# Editing a nanobody against the host range and adsorption protein

Target, the host range and adsorption protein (possibly one domain of it): MITLKKAGGIGRSLAILWAWERLEKPDDFDDWTEWANHVDRIMDDSELDERLVLSNGEPIGYIAYDFGECIHRIGTIMNISMMVMKPGHKMTREVWSAIRERAVHESCSWVARGQHLPGGHMKTIYTEV

Starting nanobody: QVQLVESGGGVVQAGGSLRLSCAASGSSFFFLKMAWYRQAPGNVRRLVAAINLDTGATNYEDSVRGRFTISRDNAENTVSLQMNSLKPEDTAIYYCNVSFRNLETGRFEESWGQGTQVTVSS

Here is the predicted structure of the unmutated complex.
């Protein structure tokens, strides 16, 4: 059973740790605590809804998102700003289904997320709910 | 005021083994990573091994990979470094490091042990 539960400061701390283990070390940071405090400040300054992804009550991932509109889509969009799976876990169909259910509950028509591309480019992927 | 207790250093012959231990304690801290660093005379302090306290994932300096093993006991917030096949170039002061979320300040912080000497004689 996949559920989404509000992340506290502990949940965000786990997500930041998981993200560090999955990323190439960012060029601007010498150690993980410098980077971790940078991410934490950004998240504190945002008004994102932060959720732990739980599998049978155990944390396996984290998402942070807000809601908006864009000129390319009709309806409310759930914008995922951060999505991190615990090492050893992947974005499964069940995890995605729980995210879509959350979007439906909030009356969204779309879920948007970023995808990193070669050469430092990014694209936004829109998935109809 | 994170307290770090290091033990297990000493003098050993080349080819021998030592086991270092480090325990982190204190209230209002959420411990995230623990690591061992070392500093030989005239050199900078360098990472030897690190462990993620949530997942158990490890990272090793290339020169110790296959010889050293870092392991954890999360119930005690304790890590150990098993050092096998020791060489004279492993001689250094070994420092325990812990990374944590300080629950009173909200900041991610690190703390260091006082260090323990490891000497490997030829």
């Amino acid at each position: 059973m996949i559920t989404l539960k509000k992340a506290g400061g502990i949940g965000r701390s786990l997500a930041i740790l998981w993200a560090w283990e999955r990323l190439e070390k960012p060029d601007d940071f010498d150690d993980w605590t410098e980077w971790a405090n940078h991410v934490d400040r950004i998240m504190d300054d945002s008004e994102l809804d932060e959720r732990l992804v739980l599998s049978n009550g155990e944390p396996i991932g984290y998402i942070a998102y807000d809601f908006g509109e864009c000129i390319h889509r009709i309806g409310t969009i759930m914008n995922i700003s951060m999505m991190v799976m615990k090492p050893g876990h992947k974005m499964t169909r069940e995890v995605w289904s729980a995210i879509r259910e959350r979007a439906v509950h909030e009356s969204c028509s779309w879920v948007a997320r970023g995808q990193h591309l070669p050469g430092g480019h990014m694209k936004t992927i829109y998935t109809e709910v | 005021q994170v307290q770090l207790v290091e033990s297990g250093g000493g003098v050993v012959q080349a080819g021998g083994s030592l086991r270092l231990s480090c325990a982190a304690s204190g209230s209002s801290f959420f411990f995230l990573k623990m690591a061992w660093y070392r500093q030989a005379p005239g050199n900078v302090r360098r990472l030897v091994a690190a462990i993620n306290l949530d997942t158990g994932a490890t990272n090793y300096e290339d020169s110790v990979r296959g010889r050293f093993t870092i392991s954890r006991d999360n119930a005690e917030n304790t890590v150990s470094l098993q050092m096998n096949s020791l060489k004279p170039e492993d001689t250094a002061i070994y420092y325990c490091n812990v990374s944590f979320r300080n629950l009173e300040t909200g900041r991610f912080e690190e703390s260091w042990g006082q260090g323990t000497q490891v000497t490997v004689s030829s």

The site is mostly helical. Target I10, L14, L17 and W32 offer hydrophobic surface, accompanied by polar S13, E21 and D40 and a loop carrying K86 and P87. The binder's CDR1 lies against the hydrophobic residues, CDR2 reaches target W18, E21 and the loop, and CDR3 spans from target S13 to the stretch between W32 and D40.

Numbering is sequential along each chain and follows no antibody scheme. All structures and outcomes here are model predictions, not experimental measurements. Each step edits the incumbent, the best design so far.

## Step 1: L32->N

With L32->N in CDR1, predicted binding is much weaker, and the starting design remains the incumbent. The leucine rests against target S13, L17 and W32, whereas the asparagine variant cannot be placed reliably. A polar amide is probably a poor substitute on this largely hydrophobic patch.

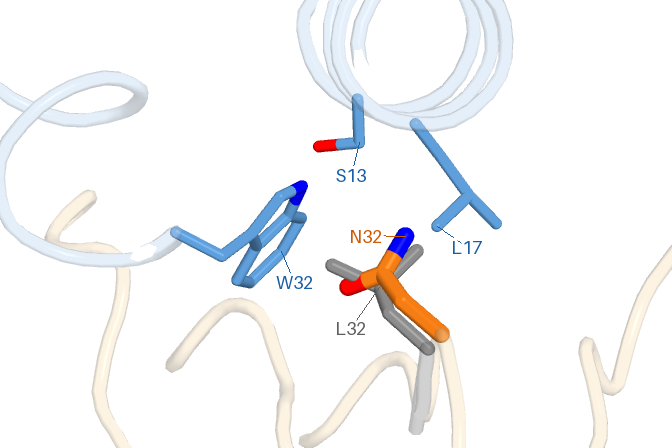
L32->N beside target S13, L17 and W32, with the old side chain gray, the new one orange and target residues blue. In every panel, a dashed line is a polar contact in that particular model; only those that persist from model to model count as bonds in the text.

## Step 2: S99->T/R107->G

The CDR3 pair S99->T/R107->G gives a poorer predicted binder and is dropped. Binder S99 touches and hydrogen-bonds to target W32, while R107 only grazes target N37. No dependable pose emerges after the edits. The added methyl may crowd the tryptophan, or glycine may loosen the loop, but the two effects cannot be separated.

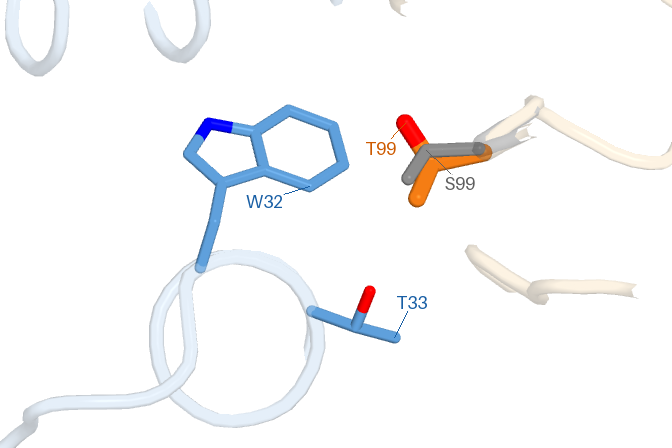
S99->T with target W32 and T33.

## Step 3: R107->E

On its own, R107->E is predicted to bind more weakly, so the arginine stays. The variant has no well-defined pose, and the arginine's marginal contact with target N37 does not explain the loss. One possibility is that a negative charge is unwelcome near the acidic residues of that target helix.

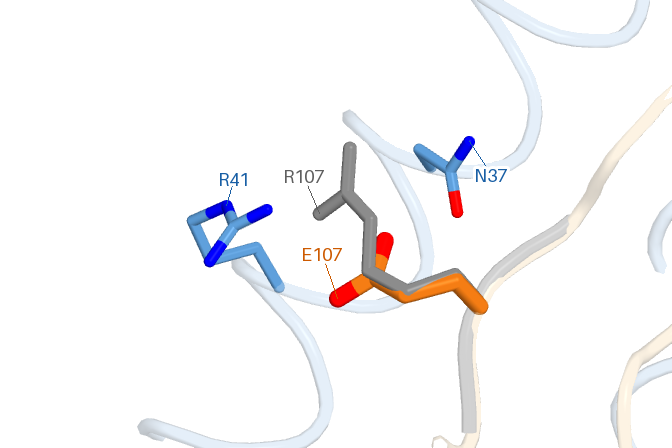
R107->E with target N37 and R41.

## Step 4: N52->S/L103->M

The design carrying N52->S/L103->M is predicted to bind more tightly and becomes the incumbent. In CDR2, serine keeps the asparagine's hydrogen bond to target E21 while giving up its packing against target L17 and E21. In CDR3, methionine brushes target I10 as lightly as leucine does. A smaller donor may fit better beside the glutamate, but the contacts show no clear gain, and neither edit can take the credit alone.

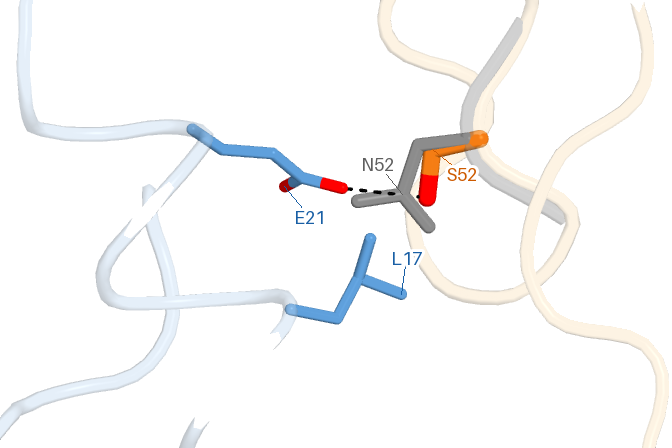
N52->S with target L17 and E21.

## Step 5: R101->G/F108->S

Predicted binding is far weaker after R101->G/F108->S in CDR3, and the incumbent stands. Binder R101 forms a salt bridge with target D40 and hydrogen-bonds to target S13 and the G9 backbone, though it sits near the target's positive R12. Binder F108 nestles among target S13, I16, W32, A36, N37 and D40. With both large side chains gone, the model finds no convincing pose, probably because too much of the loop's binding surface disappears at once.

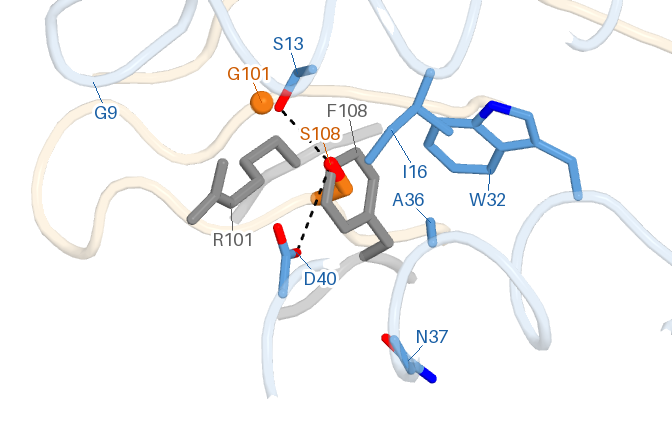
R101->G/F108->S with target G9, S13, I16, W32, A36, N37 and D40.

## Step 6: A57->I

A57->I in CDR2 yields a better predicted binder and is carried forward. Alanine makes no lasting contact, whereas isoleucine reaches target P87. Binder T55 also settles against that proline, while binder L32 loses touch with target W32. The larger hydrophobic side chain plausibly helps by covering the nonpolar proline ring and extending the interface.

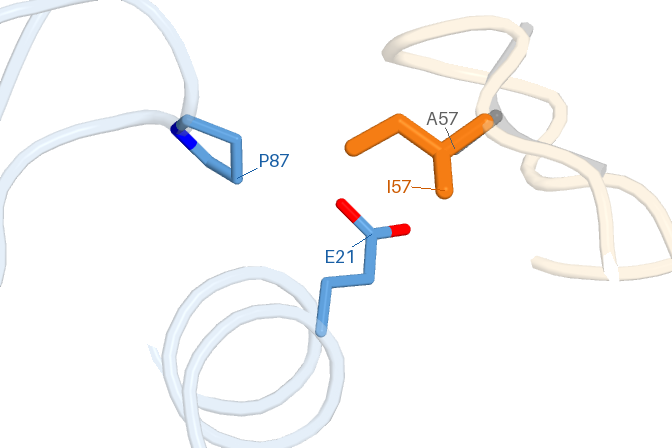
A57->I with target E21 and P87.

## Step 7: D54->S/F108->Y

The combination D54->S/F108->Y is inferior by the score and is set aside. In CDR2, serine preserves the hydrogen bond to target W18 but loses the aspartate's salt bridge to target K86 and its contact with L14. Tyrosine retains the phenylalanine's packing and adds a hydrogen bond to target S13, while binder R101 loses its bonds to target S13 and G9. Either the missing charge pair or competition for the target serine could be responsible.

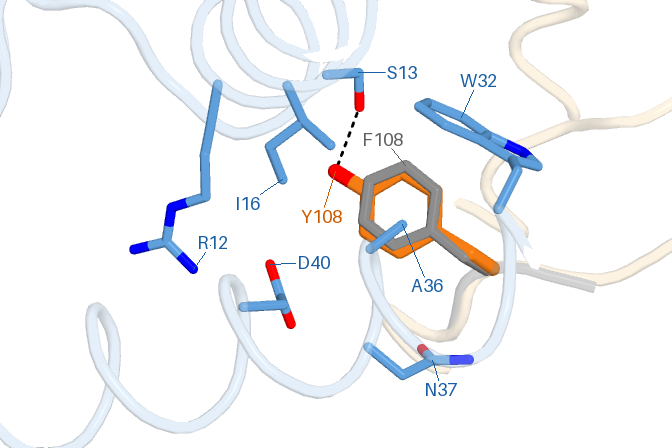
F108->Y with target R12, S13, I16, W32, A36, N37 and D40.

## Step 8: L32->I

The L32->I variant is expected to be a weaker binder, so leucine is retained. In the incumbent it touches target S13 and L17; isoleucine keeps L17 but trades S13 for W32. Taken with step 1, this suggests that the position depends on shape as well as hydrophobicity, with branching next to the backbone fitting less well.

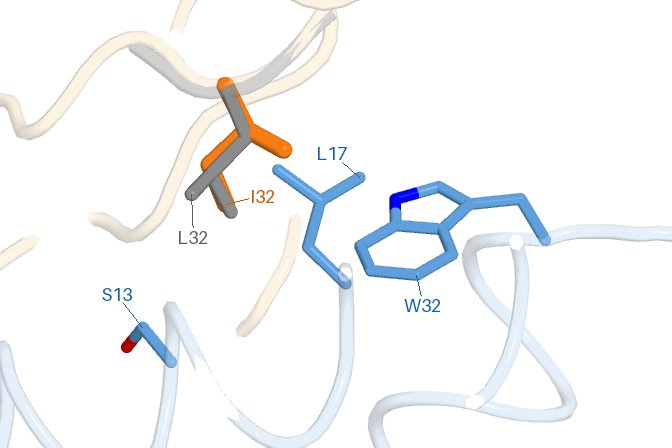
L32->I with target S13, L17 and W32.

## Step 9: R107->A/E109->Q

With R107->A/E109->Q in CDR3, predicted binding is weaker, and neither edit is kept. Binder R107 by now lies against target N37, which alanine hardly reaches. Position 109 skims target T33 as either residue, and binder E110 gains a hydrogen bond to that threonine. The result fits the earlier losses on replacing R107, although this step does not isolate it.

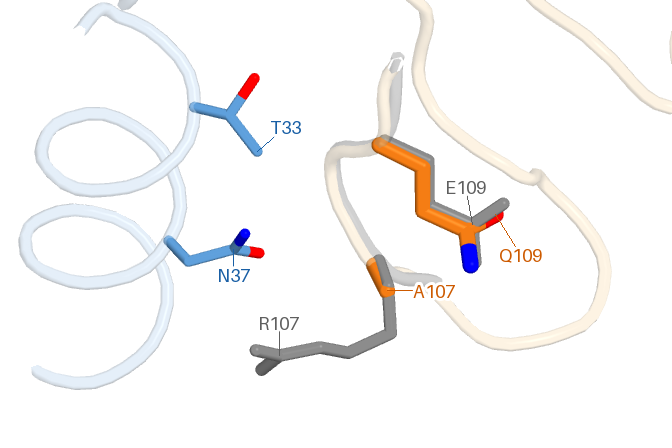
R107->A/E109->Q with target T33 and N37.

## Step 10: K33->P

K33->P in CDR1 makes a much poorer predicted binder and is discarded. The lysine lies along target L17 and W32, presumably using its long hydrocarbon stem. With proline, the nanobody adopts a different pose in which this position meets target I10 and L17. Proline's constrained backbone may reshape the loop enough to disturb the original fit.

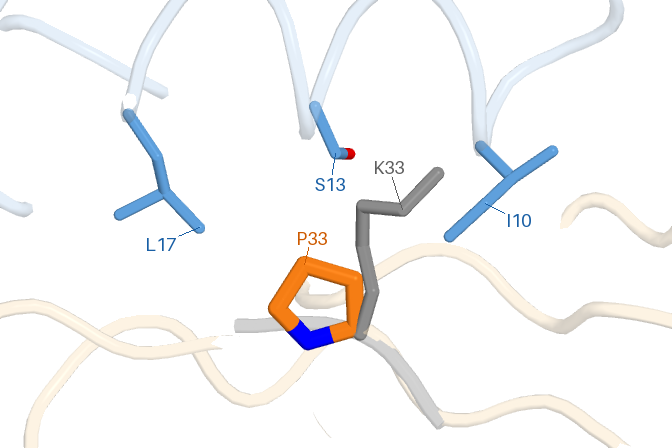
K33->P with target I10, S13 and L17, the old binder superimposed on the new pose.

## Step 11: S52->Y/R101->N

The S52->Y/R101->N design is predicted to bind far more weakly, leaving the incumbent in place. Tyrosine presses against target L17 and E21 without the serine's hydrogen bond. Binder T55 also loses its bond to target E21, and binder K33 comes away from target L17 and W32. Asparagine at 101 has only a faint contact with target S13 in place of the arginine's polar network. The bulky ring may displace its neighbours, but either edit could contribute.

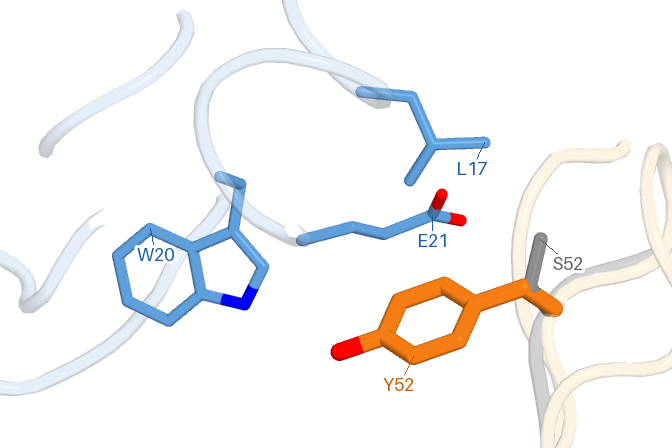
S52->Y with target L17, W20 and E21.

## Step 12: R101->N/E110->Y

Predicted binding is stronger with R101->N/E110->Y, and both CDR3 edits enter the incumbent. Here N101 keeps the arginine's hydrogen bonds to target S13 and the G9 backbone and adds contact with target I10. It gives up the salt bridge to target D40 but takes a positive charge away from target R12. Tyrosine at 110 rests on target T33 and removes a negative charge from beside target D31.

Elsewhere, binder framework residue Y37 now hydrogen-bonds to target D31, and binder R107 pairs with target D40 and D44, although some packing on target S13 and P87 is lost. Relief of charge repulsion is a plausible explanation, with neither edit isolated. The contrast with step 11 suggests that the value of N101 depends on the residues accompanying it.

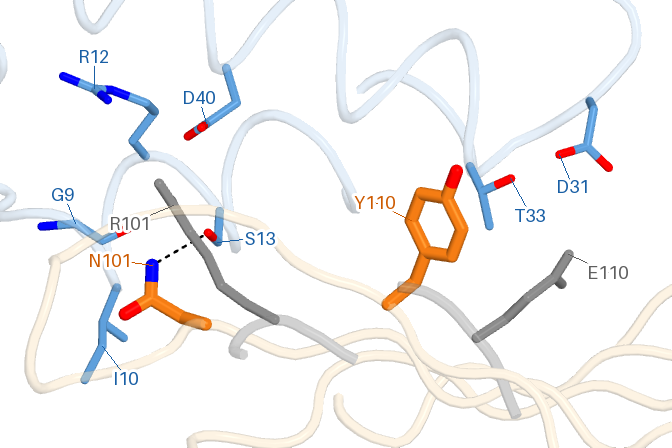
R101->N/E110->Y with target G9, I10, R12, S13, D31, T33 and D40.

## Step 13: R107->D

R107->D is expected to give a much weaker binder and is not adopted. Despite lying near target R12, the incumbent's arginine forms salt bridges with target D40 and D44. Aspartate loses these and scarcely reaches D40. A short acidic side chain facing two carboxylates probably turns attraction into repulsion, in keeping with the glutamate result in step 3.

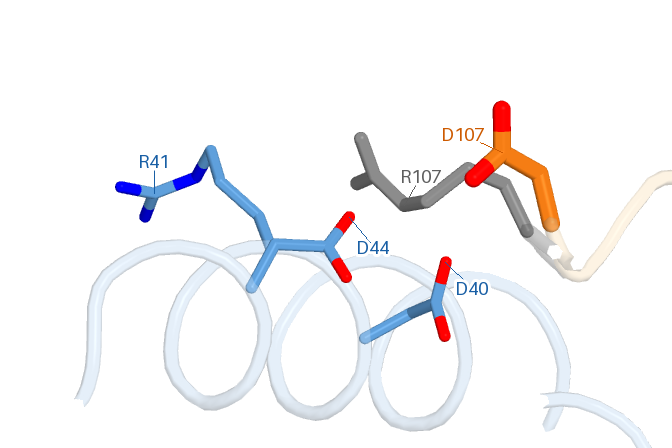
R107->D with target D40, R41 and D44.

## Step 14: S99->P/N101->R

The pair S99->P/N101->R is far inferior by the score, so the incumbent holds. Proline still touches target W32 but lacks the serine's hydrogen bond to it. The restored arginine regains its salt bridge to target D40 along with its proximity to target R12, and binder Y37 leaves target D31. The lost bonds, a constrained backbone and renewed repulsion at 101 may all play a part.

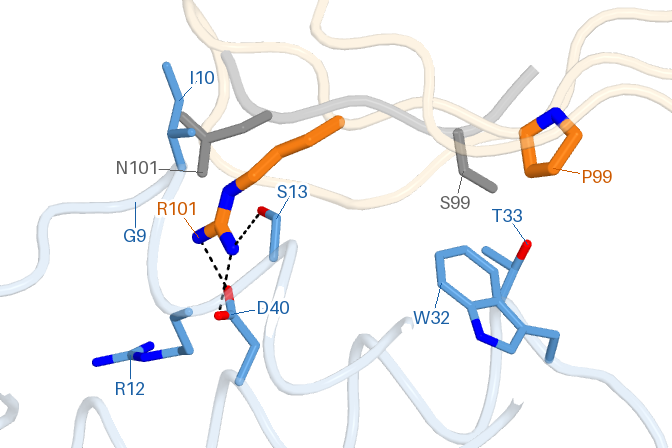
S99->P/N101->R with target G9, I10, R12, S13, W32, T33 and D40.

## Step 15: F108->L/Y110->E

After F108->L/Y110->E, the design is predicted to bind more weakly, and both aromatic residues stay. Leucine keeps contact with target A36 and D40 but no longer reaches W32 or N37. Glutamate touches and hydrogen-bonds to target T33, while binder Y37 loses its packing against target D31. Reduced aromatic coverage is a reasonable explanation, though each edit's share is unknown.

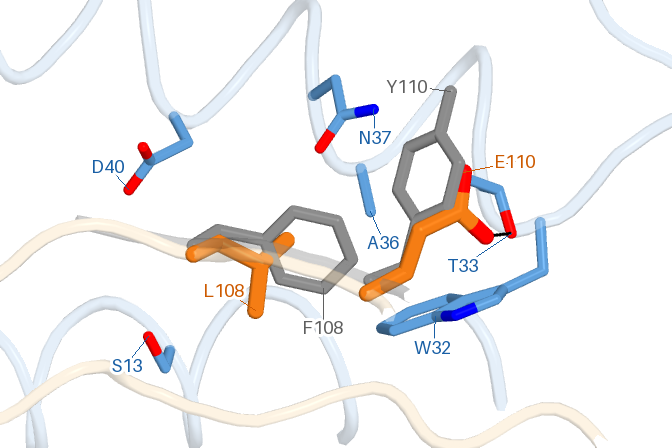
F108->L/Y110->E with target S13, W32, T33, A36, N37 and D40.

## Step 16: G106->N

G106->N in CDR3 leaves predicted binding about the same, and the incumbent keeps its glycine. That residue makes only glancing contact with target G9 and D40. Asparagine sits more fully against G9, and binder F108 picks up target T33, but these additions bring no evident benefit.

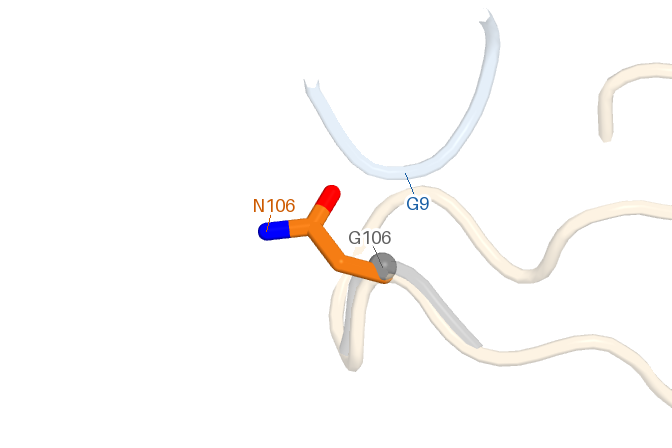
G106->N with target G9.

## Step 17: D54->L/T55->V

The CDR2 pair D54->L/T55->V produces a much poorer predicted binder and is rejected. Binder D54 touches target L14, hydrogen-bonds to target W18 and pairs with target K86, while binder T55 hydrogen-bonds to target E21. The variant has no trustworthy pose. Leucine and valine roughly preserve the shapes but remove the polar groups, which suggests that this patch needs polar partners.

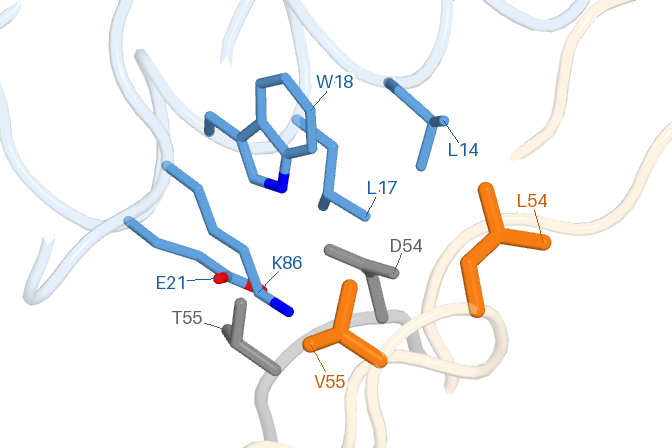
D54->L/T55->V with target L14, L17, W18, E21 and K86.

## The final design

The best design is the incumbent from step 12, carrying N52->S/A57->I/R101->N/L103->M/E110->Y. It is predicted to bind far more tightly than the starting nanobody, and its interface is modelled with confidence.

Final sequence: QVQLVESGGGVVQAGGSLRLSCAASGSSFFFLKMAWYRQAPGNVRRLVAAISLDTGITNYEDSVRGRFTISRDNAENTVSLQMNSLKPEDTAIYYCNVSFNNMETGRFEYSWGQGTQVTVSS

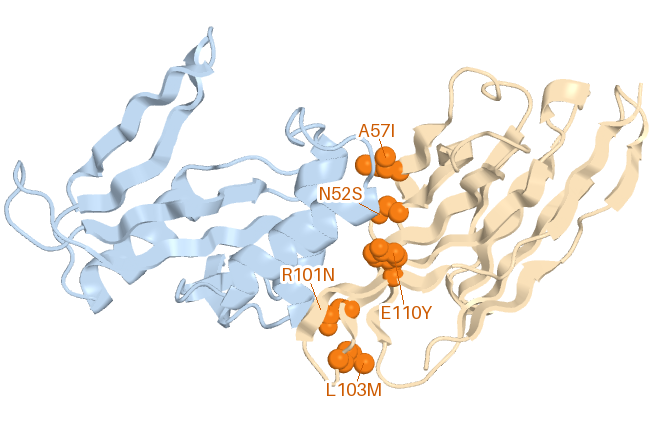
The whole final complex, with the target pale blue, the binder pale orange and side chains that differ from the start as orange spheres.

## What this target wants from a binder

The predictions favor well-fitted nonpolar contact over target I10, L14, L17 and W32, supplied by binder F30, L32, K33 and the aromatic F108. Isoleucine at binder position 57 extends that coverage to target P87. Binder M103 on target I10 and Y110 on target T33 also belong to the favored design, though each arrives with a second edit.

Around this core, the models favor compact polar side chains: binder S52 and T55 for target E21, D54 for target W18 and K86, S99 for target W32, and N101 for target G9 and S13. They also favor arginine at 107 facing target D40 and D44, and apparently a neutral residue at 110, where framework Y37 can then engage target D31.

The edits to avoid on their own are asparagine or isoleucine at binder position 32, proline at 33 and an acid at 107. Paired edits argue, less directly, against bulk at 52, hydrophobic replacements at 54 and 55, proline at 99 and loss of the ring at 108.